Designing a minibinder for a Corynebacterium diphosphokinase

How does a small helical protein grip a surface where oily side chains lie among acids and exposed backbone? Burying carbon pays, but polar groups that lose their water need new partners. That is the problem at this site on Corynebacterium 2-amino-4-hydroxy-6-hydroxymethyldihydropteridine diphosphokinase. Every structure and binding effect here is computed, and none is measured.

Target sequence: MKAVLSIGSNMDDRYALLRSAYEEFLPDLVAASSIYATPPWGVEDQDEFLNAVLIVDVDETPMELLKRGQALEQAAERKRIRRWGPRTLDVDIVCIEGVTSDDPVLTLPHPYAHERNFVLVPWLEADPDATLDGRPLSELITGTFPIVGTL

Starting binder, 74 residues: QKEYKKALKELKKLMKSKKFRKRLKVFLKVLSQLFSPEQLKEFKKVKNIEELVKFFMKDPKKFKIFMRFIKKFQ

This is the structural model for those sequences.
Amino acid sequence: MKAVLSIGSNMDDRYALLRSAYEEFLPDLVAASSIYATPPWGVEDQDEFLNAVLIVDVDETPMELLKRGQALEQAAERKRIRRWGPRTLDVDIVCIEGVTSDDPVLTLPHPYAHERNFVLVPWLEADPDATLDGRPLSELITGTFPIVGTL
Amino acid sequence: QKEYKKALKELKKLMKSKKFRKRLKVFLKVLSQLFSPEQLKEFKKVKNIEELVKFFMKDPKKFKIFMRFIKKFQ
Repeated sequence: MKAVLSIGSNMDDRYALLRSAYEEFLPDLVAASSIYATPPWGVEDQDEFLNAVLIVDVDETPMELLKRGQALEQAAERKRIRRWGPRTLDVDIVCIEGVTSDDPVLTLPHPYAHERNFVLVPWLEADPDATLDGRPLSELITGTFPIVGTL
Repeated sequence: QKEYKKALKELKKLMKSKKFRKRLKVFLKVLSQLFSPEQLKEFKKVKNIEELVKFFMKDPKKFKIFMRFIKKFQ
């Protein structure tokens, strides 16, 4: 089962959190993007988001894959339970090849991916031939999004 | 030790597959971004699969990730 994952982090531990997601999925990895974000010197107090896309080949059901992502998110929450603020790691399933779902627990393709440059731009880097709902990703991208590094 | 011999035996078998070699290349490229500067220096000296397995065995966490990768192809 081939799946596209979007990972994101917006806290001081963000590189470490992205690293933990890469380590979890690395055995299954077919392709990965660079790390994308706003420049580190953006607005002073605002969280900067780091985003990447992982393309994986797994022997799991969609719900099992969802639970792997949720386990990473929950592990990230436990590490920061002594701090206040929003969740530090997001692991989203963007799409699964040959699968559609209207289940509110796991809607596939992801209902908002089509309008999110922070998903579309890394995804296009990882797979230049990718489509979303039959459209090339380049037709959906509405701007630029800087690369700030790799792991 | 026995872990080394098991890993090496399995890696030797898998290296016969083009699919595995392609996936191994991606795996190593991405994993190397997680190496410390010292690990990266040591990694660049690795010339064969015997040295690769020994390199991974020096870091229990990375060895675990490597063995999960190996098991995916069994």

Each mutant is built on the running best, initially this starting binder, and compared with it.

Problem. Binder L31, in helix 2, rests on target L26. Binder R68, in helix 5, forms a salt bridge and a backbone hydrogen bond with target E24 and touches P27, but lies near the target's own R68. Does L31H+R68M strengthen the predicted hold?

Solution. No, predicted binding stays roughly where it was, and neither mutation is kept. H31 still meets target L26, M68 retains only P27, and binder V26 gains target L29. Losing an attraction may offset relieving a repulsion, though the two mutations cannot be separated.

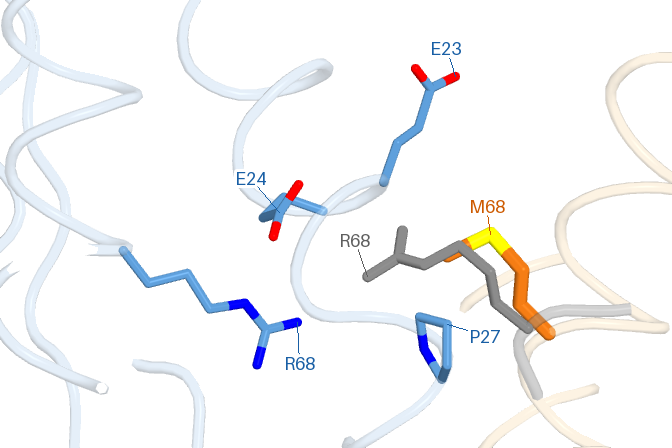
R68M beside target E23, E24, P27 and R68, with the old side chain gray, the new one orange and target residues blue. In every panel, a dashed line is a polar contact in that particular model; the text counts only contacts that most of the models share.

Problem. Binder V26, in helix 2, grazes target L29 and V30, while binder F69, in helix 5, leans on target P27. Does V26F+F69Y weaken predicted binding?

Solution. Yes, greatly, so the starting binder stays. The mutant cannot be placed reliably on the target. Added bulk or the new hydroxyl could be responsible.

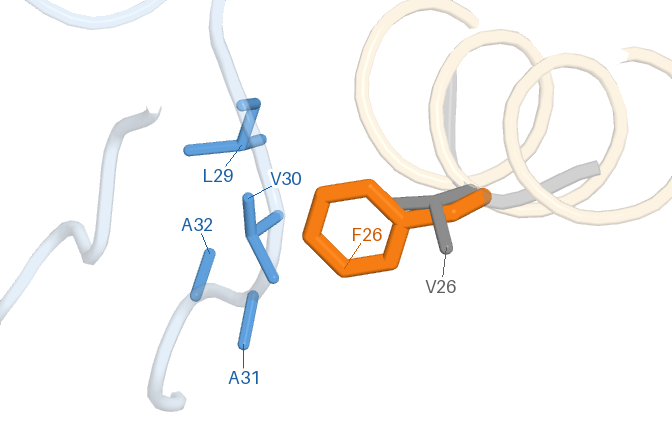
V26F overlaid on the earlier design's pose, with target L29, V30, A31 and A32.

Problem. Binder L31 touches target L26. If you try L31F, what do you anticipate?

Solution. A predicted improvement, and this mutant becomes the running best. F31 touches the same leucine, and its broader nonpolar face probably covers it better.

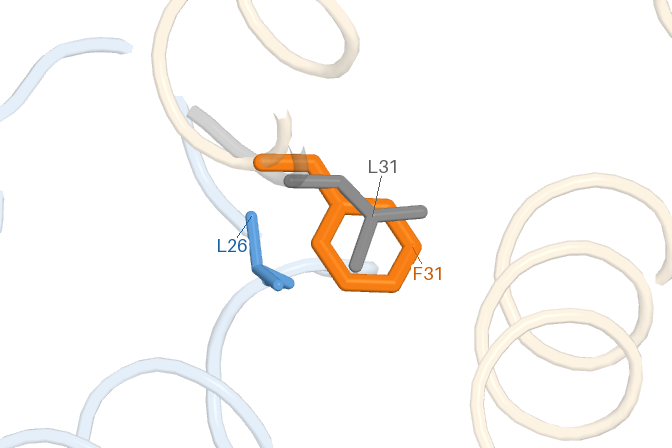
L31F next to target L26.

Problem. Binder R23, in helix 2, hydrogen-bonds to the backbone of target D28 and L29, touches target V30 and pairs with D57. Would you classify R23V as affinity-enhancing, affinity-reducing or neutral in the prediction?

Solution. Strongly affinity-reducing, as modelled, and it is dropped. No dependable bound arrangement emerges, plausibly because valine lacks arginine's reach, charge and side-chain hydrogen-bond donors.

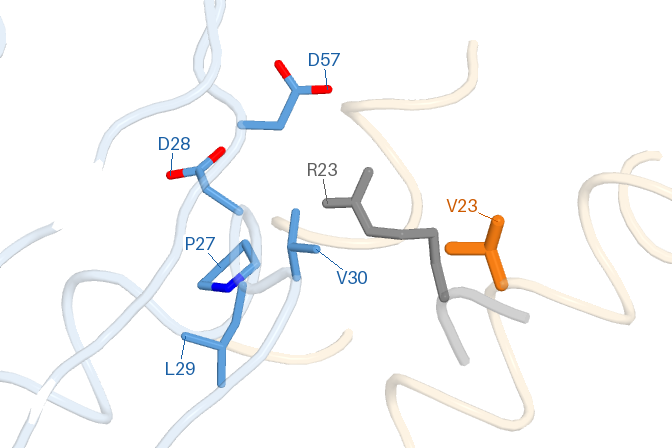
R23V with target P27, D28, L29, V30 and D57.

Problem. Binder V30, in helix 2, nestles against target Y22, L26 and L29. Does V30H strengthen the modelled grip?

Solution. No, predicted binding gets weaker, so valine stays. H30 touches target L29 and A31 and makes backbone-mediated hydrogen bonds with target Y22 and V30. Elsewhere some packing is gained, but binder R23 and L34 lose hydrogen bonds to target D28 and R19, respectively. Perhaps the new contacts cannot repay the burial of a polar ring.

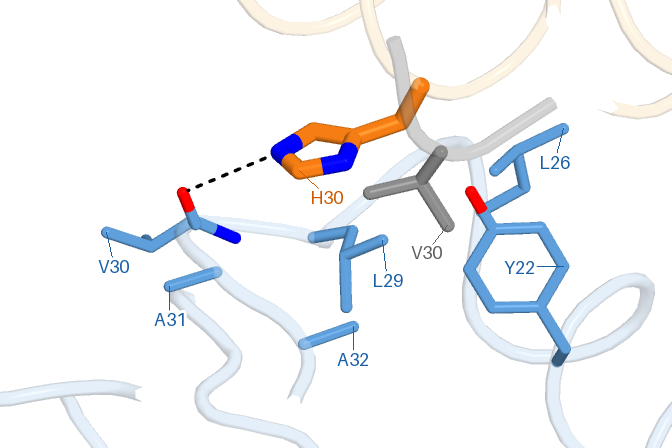
V30H among target Y22, L26, L29, V30, A31 and A32.

Problem. Binder F27, in helix 2, lies against target L26, and binder F69 against target P27. Does F27Y+F69V weaken computed binding?

Solution. Yes, severely, and both mutations are discarded. With no trustworthy complex to inspect, we cannot divide the blame between adding a hydroxyl and removing a ring.

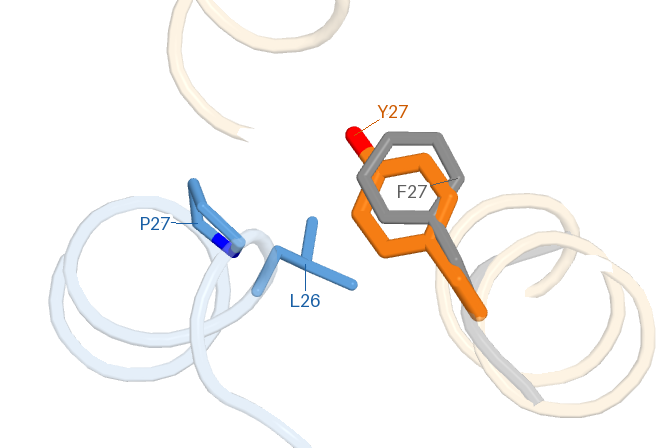
F27Y superimposed on the earlier design's pose, with target L26 and P27.

Problem. Binder L14, in helix 1, has no lasting target contact, while binder V30 meets target Y22, L26 and L29. What would you expect from L14A+V30W?

Solution. Predicted binding improves, and both mutations enter the running best. W30 spreads over target L29, V30, A31 and A32, hydrogen-bonding to the backbone of target V30 and, through its own backbone, to Y22. Binder Q33 gains hydrogen bonds to target Y22 and the L151 backbone, while binder L34 gains packing with target Y22 and loses its bond to R19. The broad indole seems the likelier cause, although L14A may contribute.

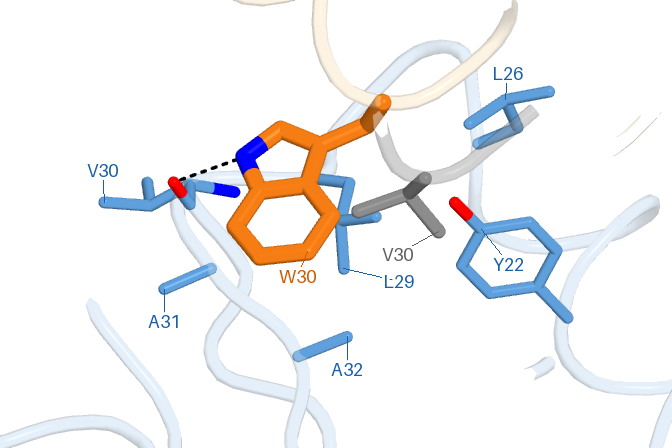
V30W with target Y22, L26, L29, V30, A31 and A32.

Problem. Binder W30 thus covers target L29 through A32 and bonds to the backbone there. Is W30F predicted to enhance affinity, reduce it or be neutral?

Solution. It reduces predicted affinity, and tryptophan stays. F30 loses target A32 and the bond to target V30, and binder Q33 loses both hydrogen bonds. This suggests that indole's size and NH offer more than aromaticity alone.

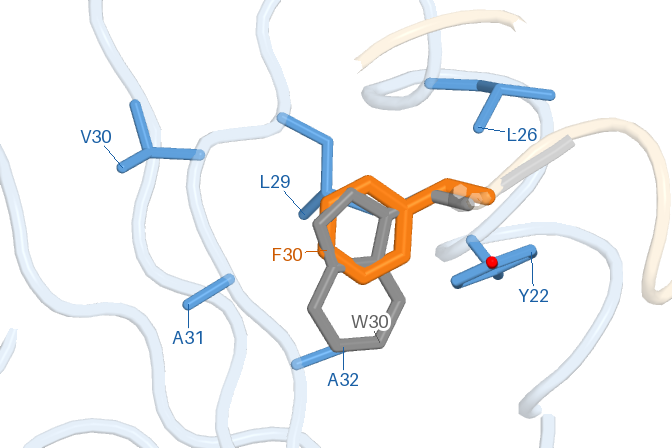
W30F beside target Y22, L26, L29, V30, A31 and A32.

Problem. Binder F27 now touches target L26 and P27. Does F27Y alone strengthen the predicted hold?

Solution. No, modelled binding gets much weaker, and the mutant is set aside. Y27 touches the same residues, so the contacts do not explain the decline. Its hydroxyl may be crowded or lack a partner.

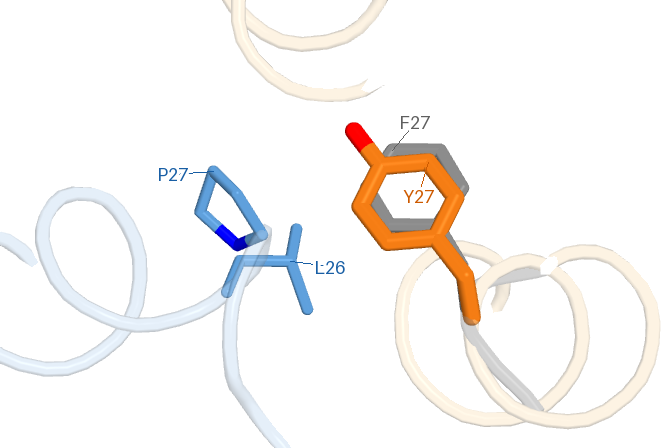
F27Y near target L26 and P27.

Problem. Take binder F27 again, against target L26 and P27. Does F27V weaken predicted binding?

Solution. No, it strengthens it in the prediction, and V27 joins the running best. Valine only brushes target L26, P27 and L29, so added contact is an unlikely explanation. A smaller side chain may let its neighbours settle, which would also fit tyrosine's poor showing.

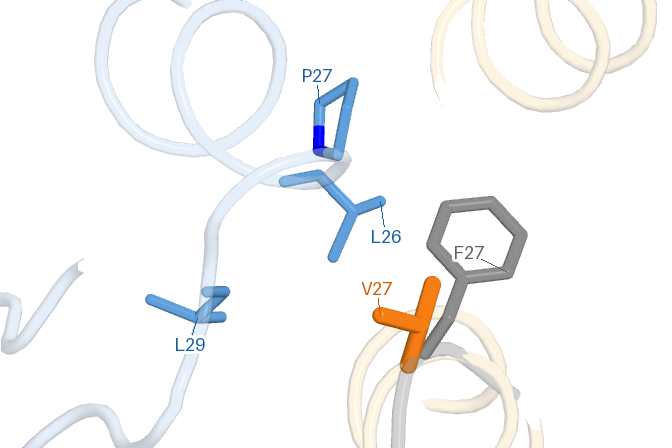
F27V with target L26, P27 and L29.

Problem. Binder N48 sits in a loop, without persistent target contact. What do you anticipate from N48T?

Solution. A large predicted decline, so asparagine remains. T48 makes no steady contact either, leaving the result unexplained at the interface. Asparagine may support a loop shape that branched threonine disfavors.

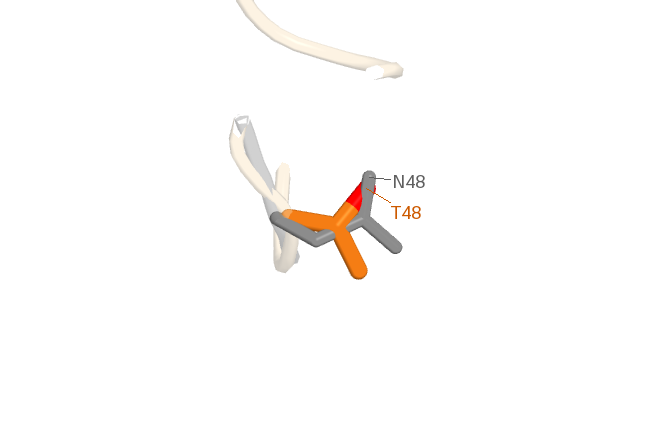
N48T, with no target residue near enough to draw.

Problem. Binder I65, in helix 5, presses against target E23, L26 and P27. For predicted affinity, is I65V enhancing, reducing or neutral?

Solution. Sharply reducing, by computation, and isoleucine is retained. V65 keeps target L26 and P27 but misses E23, and binder Q33 loses its bond to target L151. One extra carbon apparently helps seat the binder.

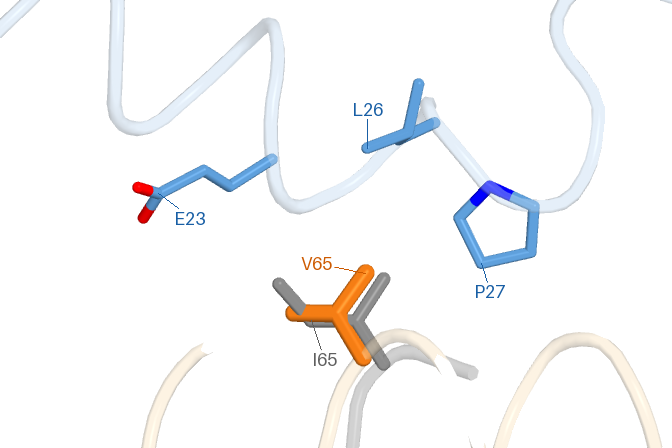
I65V beside target E23, L26 and P27.

Problem. Binder V27 skims target L26, P27 and L29. Binder W30 covers target L29, A31 and A32 and bonds with Y22 and V30. Does V27Y+W30H strengthen computed binding?

Solution. No, predicted binding is far weaker, and the running best stands. The mutant's placement is too uncertain to read contacts from. Each new residue has already fared poorly alone, so both may contribute.

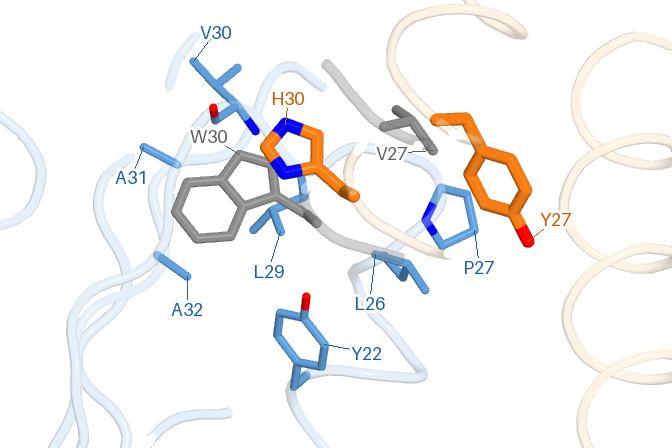
V27Y+W30H with target Y22, L26, P27, L29, V30, A31 and A32.

Problem. Now change only binder W30, with those same contacts. Does W30H weaken predicted binding?

Solution. Yes, by a wide margin, so W30 is kept. H30 packs and bonds with target Y22 and still touches L29, but loses target A31, A32 and the V30 bond. Binder Q33 releases target L151, although binder R23 gains a salt bridge to target D57. Histidine is probably too small and polar to replace indole.

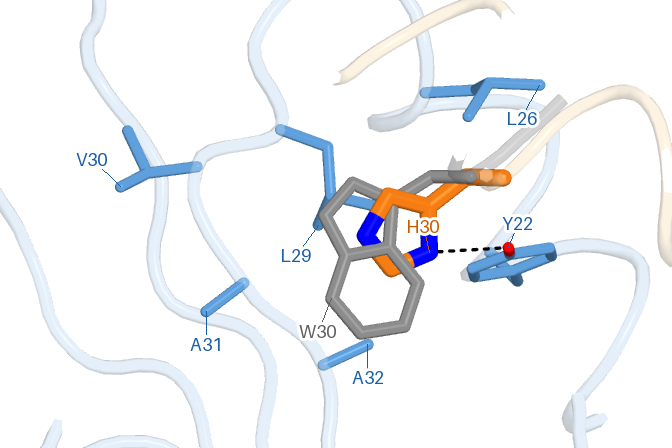
W30H among target Y22, L26, L29, V30, A31 and A32.

Problem. Binder F56, in helix 4, makes no consistent target contact. What outcome would you expect from F56L?

Solution. A steep decline in predicted binding, and the mutation is dropped. L56 also lacks steady contact, yet binder Q33 loses its bond to target L151. The ring may support the fold that positions the binding helices.

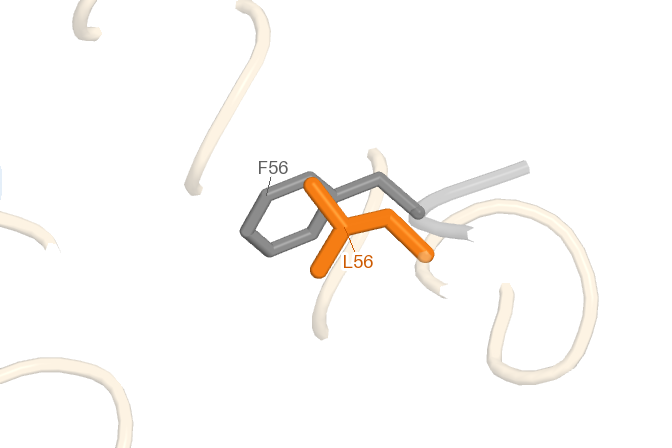
F56L, with no target residue close enough to show.

Problem. Binder F31 rests on target L26. Would you class the reversion F31L as enhancing, reducing or neutral for predicted affinity?

Solution. Affinity-reducing, as computed, so F31 stays. L31 still meets target L26, and binder L34 now does too, but this apparently cannot replace the ring's coverage.

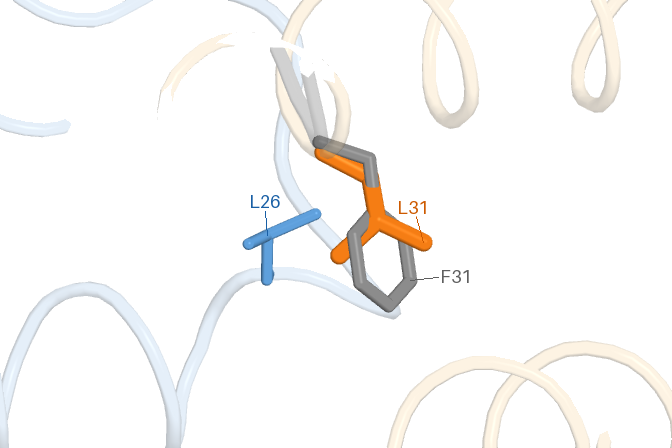
F31L beside target L26.

The best design overall carries L14A+F27V+V30W+L31F. It is predicted to bind far better than the starting binder, with a confidently modelled interface.

Final sequence: QKEYKKALKELKKAMKSKKFRKRLKVVLKWFSQLFSPEQLKEFKKVKNIEELVKFFMKDPKKFKIFMRFIKKFQ

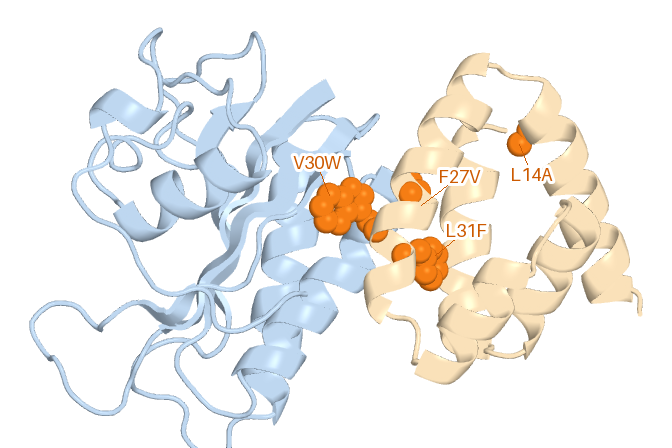
The whole final complex, with the target pale blue, the binder pale orange and side chains that differ from the start as orange spheres.

So what does this target want? On binder helix 2, the predictions favor tryptophan at 30, to reach target A31 and A32 and bond to the nearby backbone, phenylalanine at 31 over target L26, and a small nonpolar residue at 27. They favor arginine at 23 for the backbone of target D28 and L29. Binder Q33 bonds with target Y22 and L151, and binder L34 covers target R19, Y22 and E23, though neither position is tested by mutation.

On helix 5, the predictions favor isoleucine at 65 across target E23, L26 and P27. Around it, binder F69 meets target P27, while binder K61, R68 and K72 pair with target E23, E24 and D28, respectively. Their individual worth is not isolated, and R68 may be replaceable.

The predictions disfavor tyrosine at binder position 27, histidine or phenylalanine at 30, and valine at 23 or 65. They also favor keeping binder N48 and F56, even though neither steadily touches the target.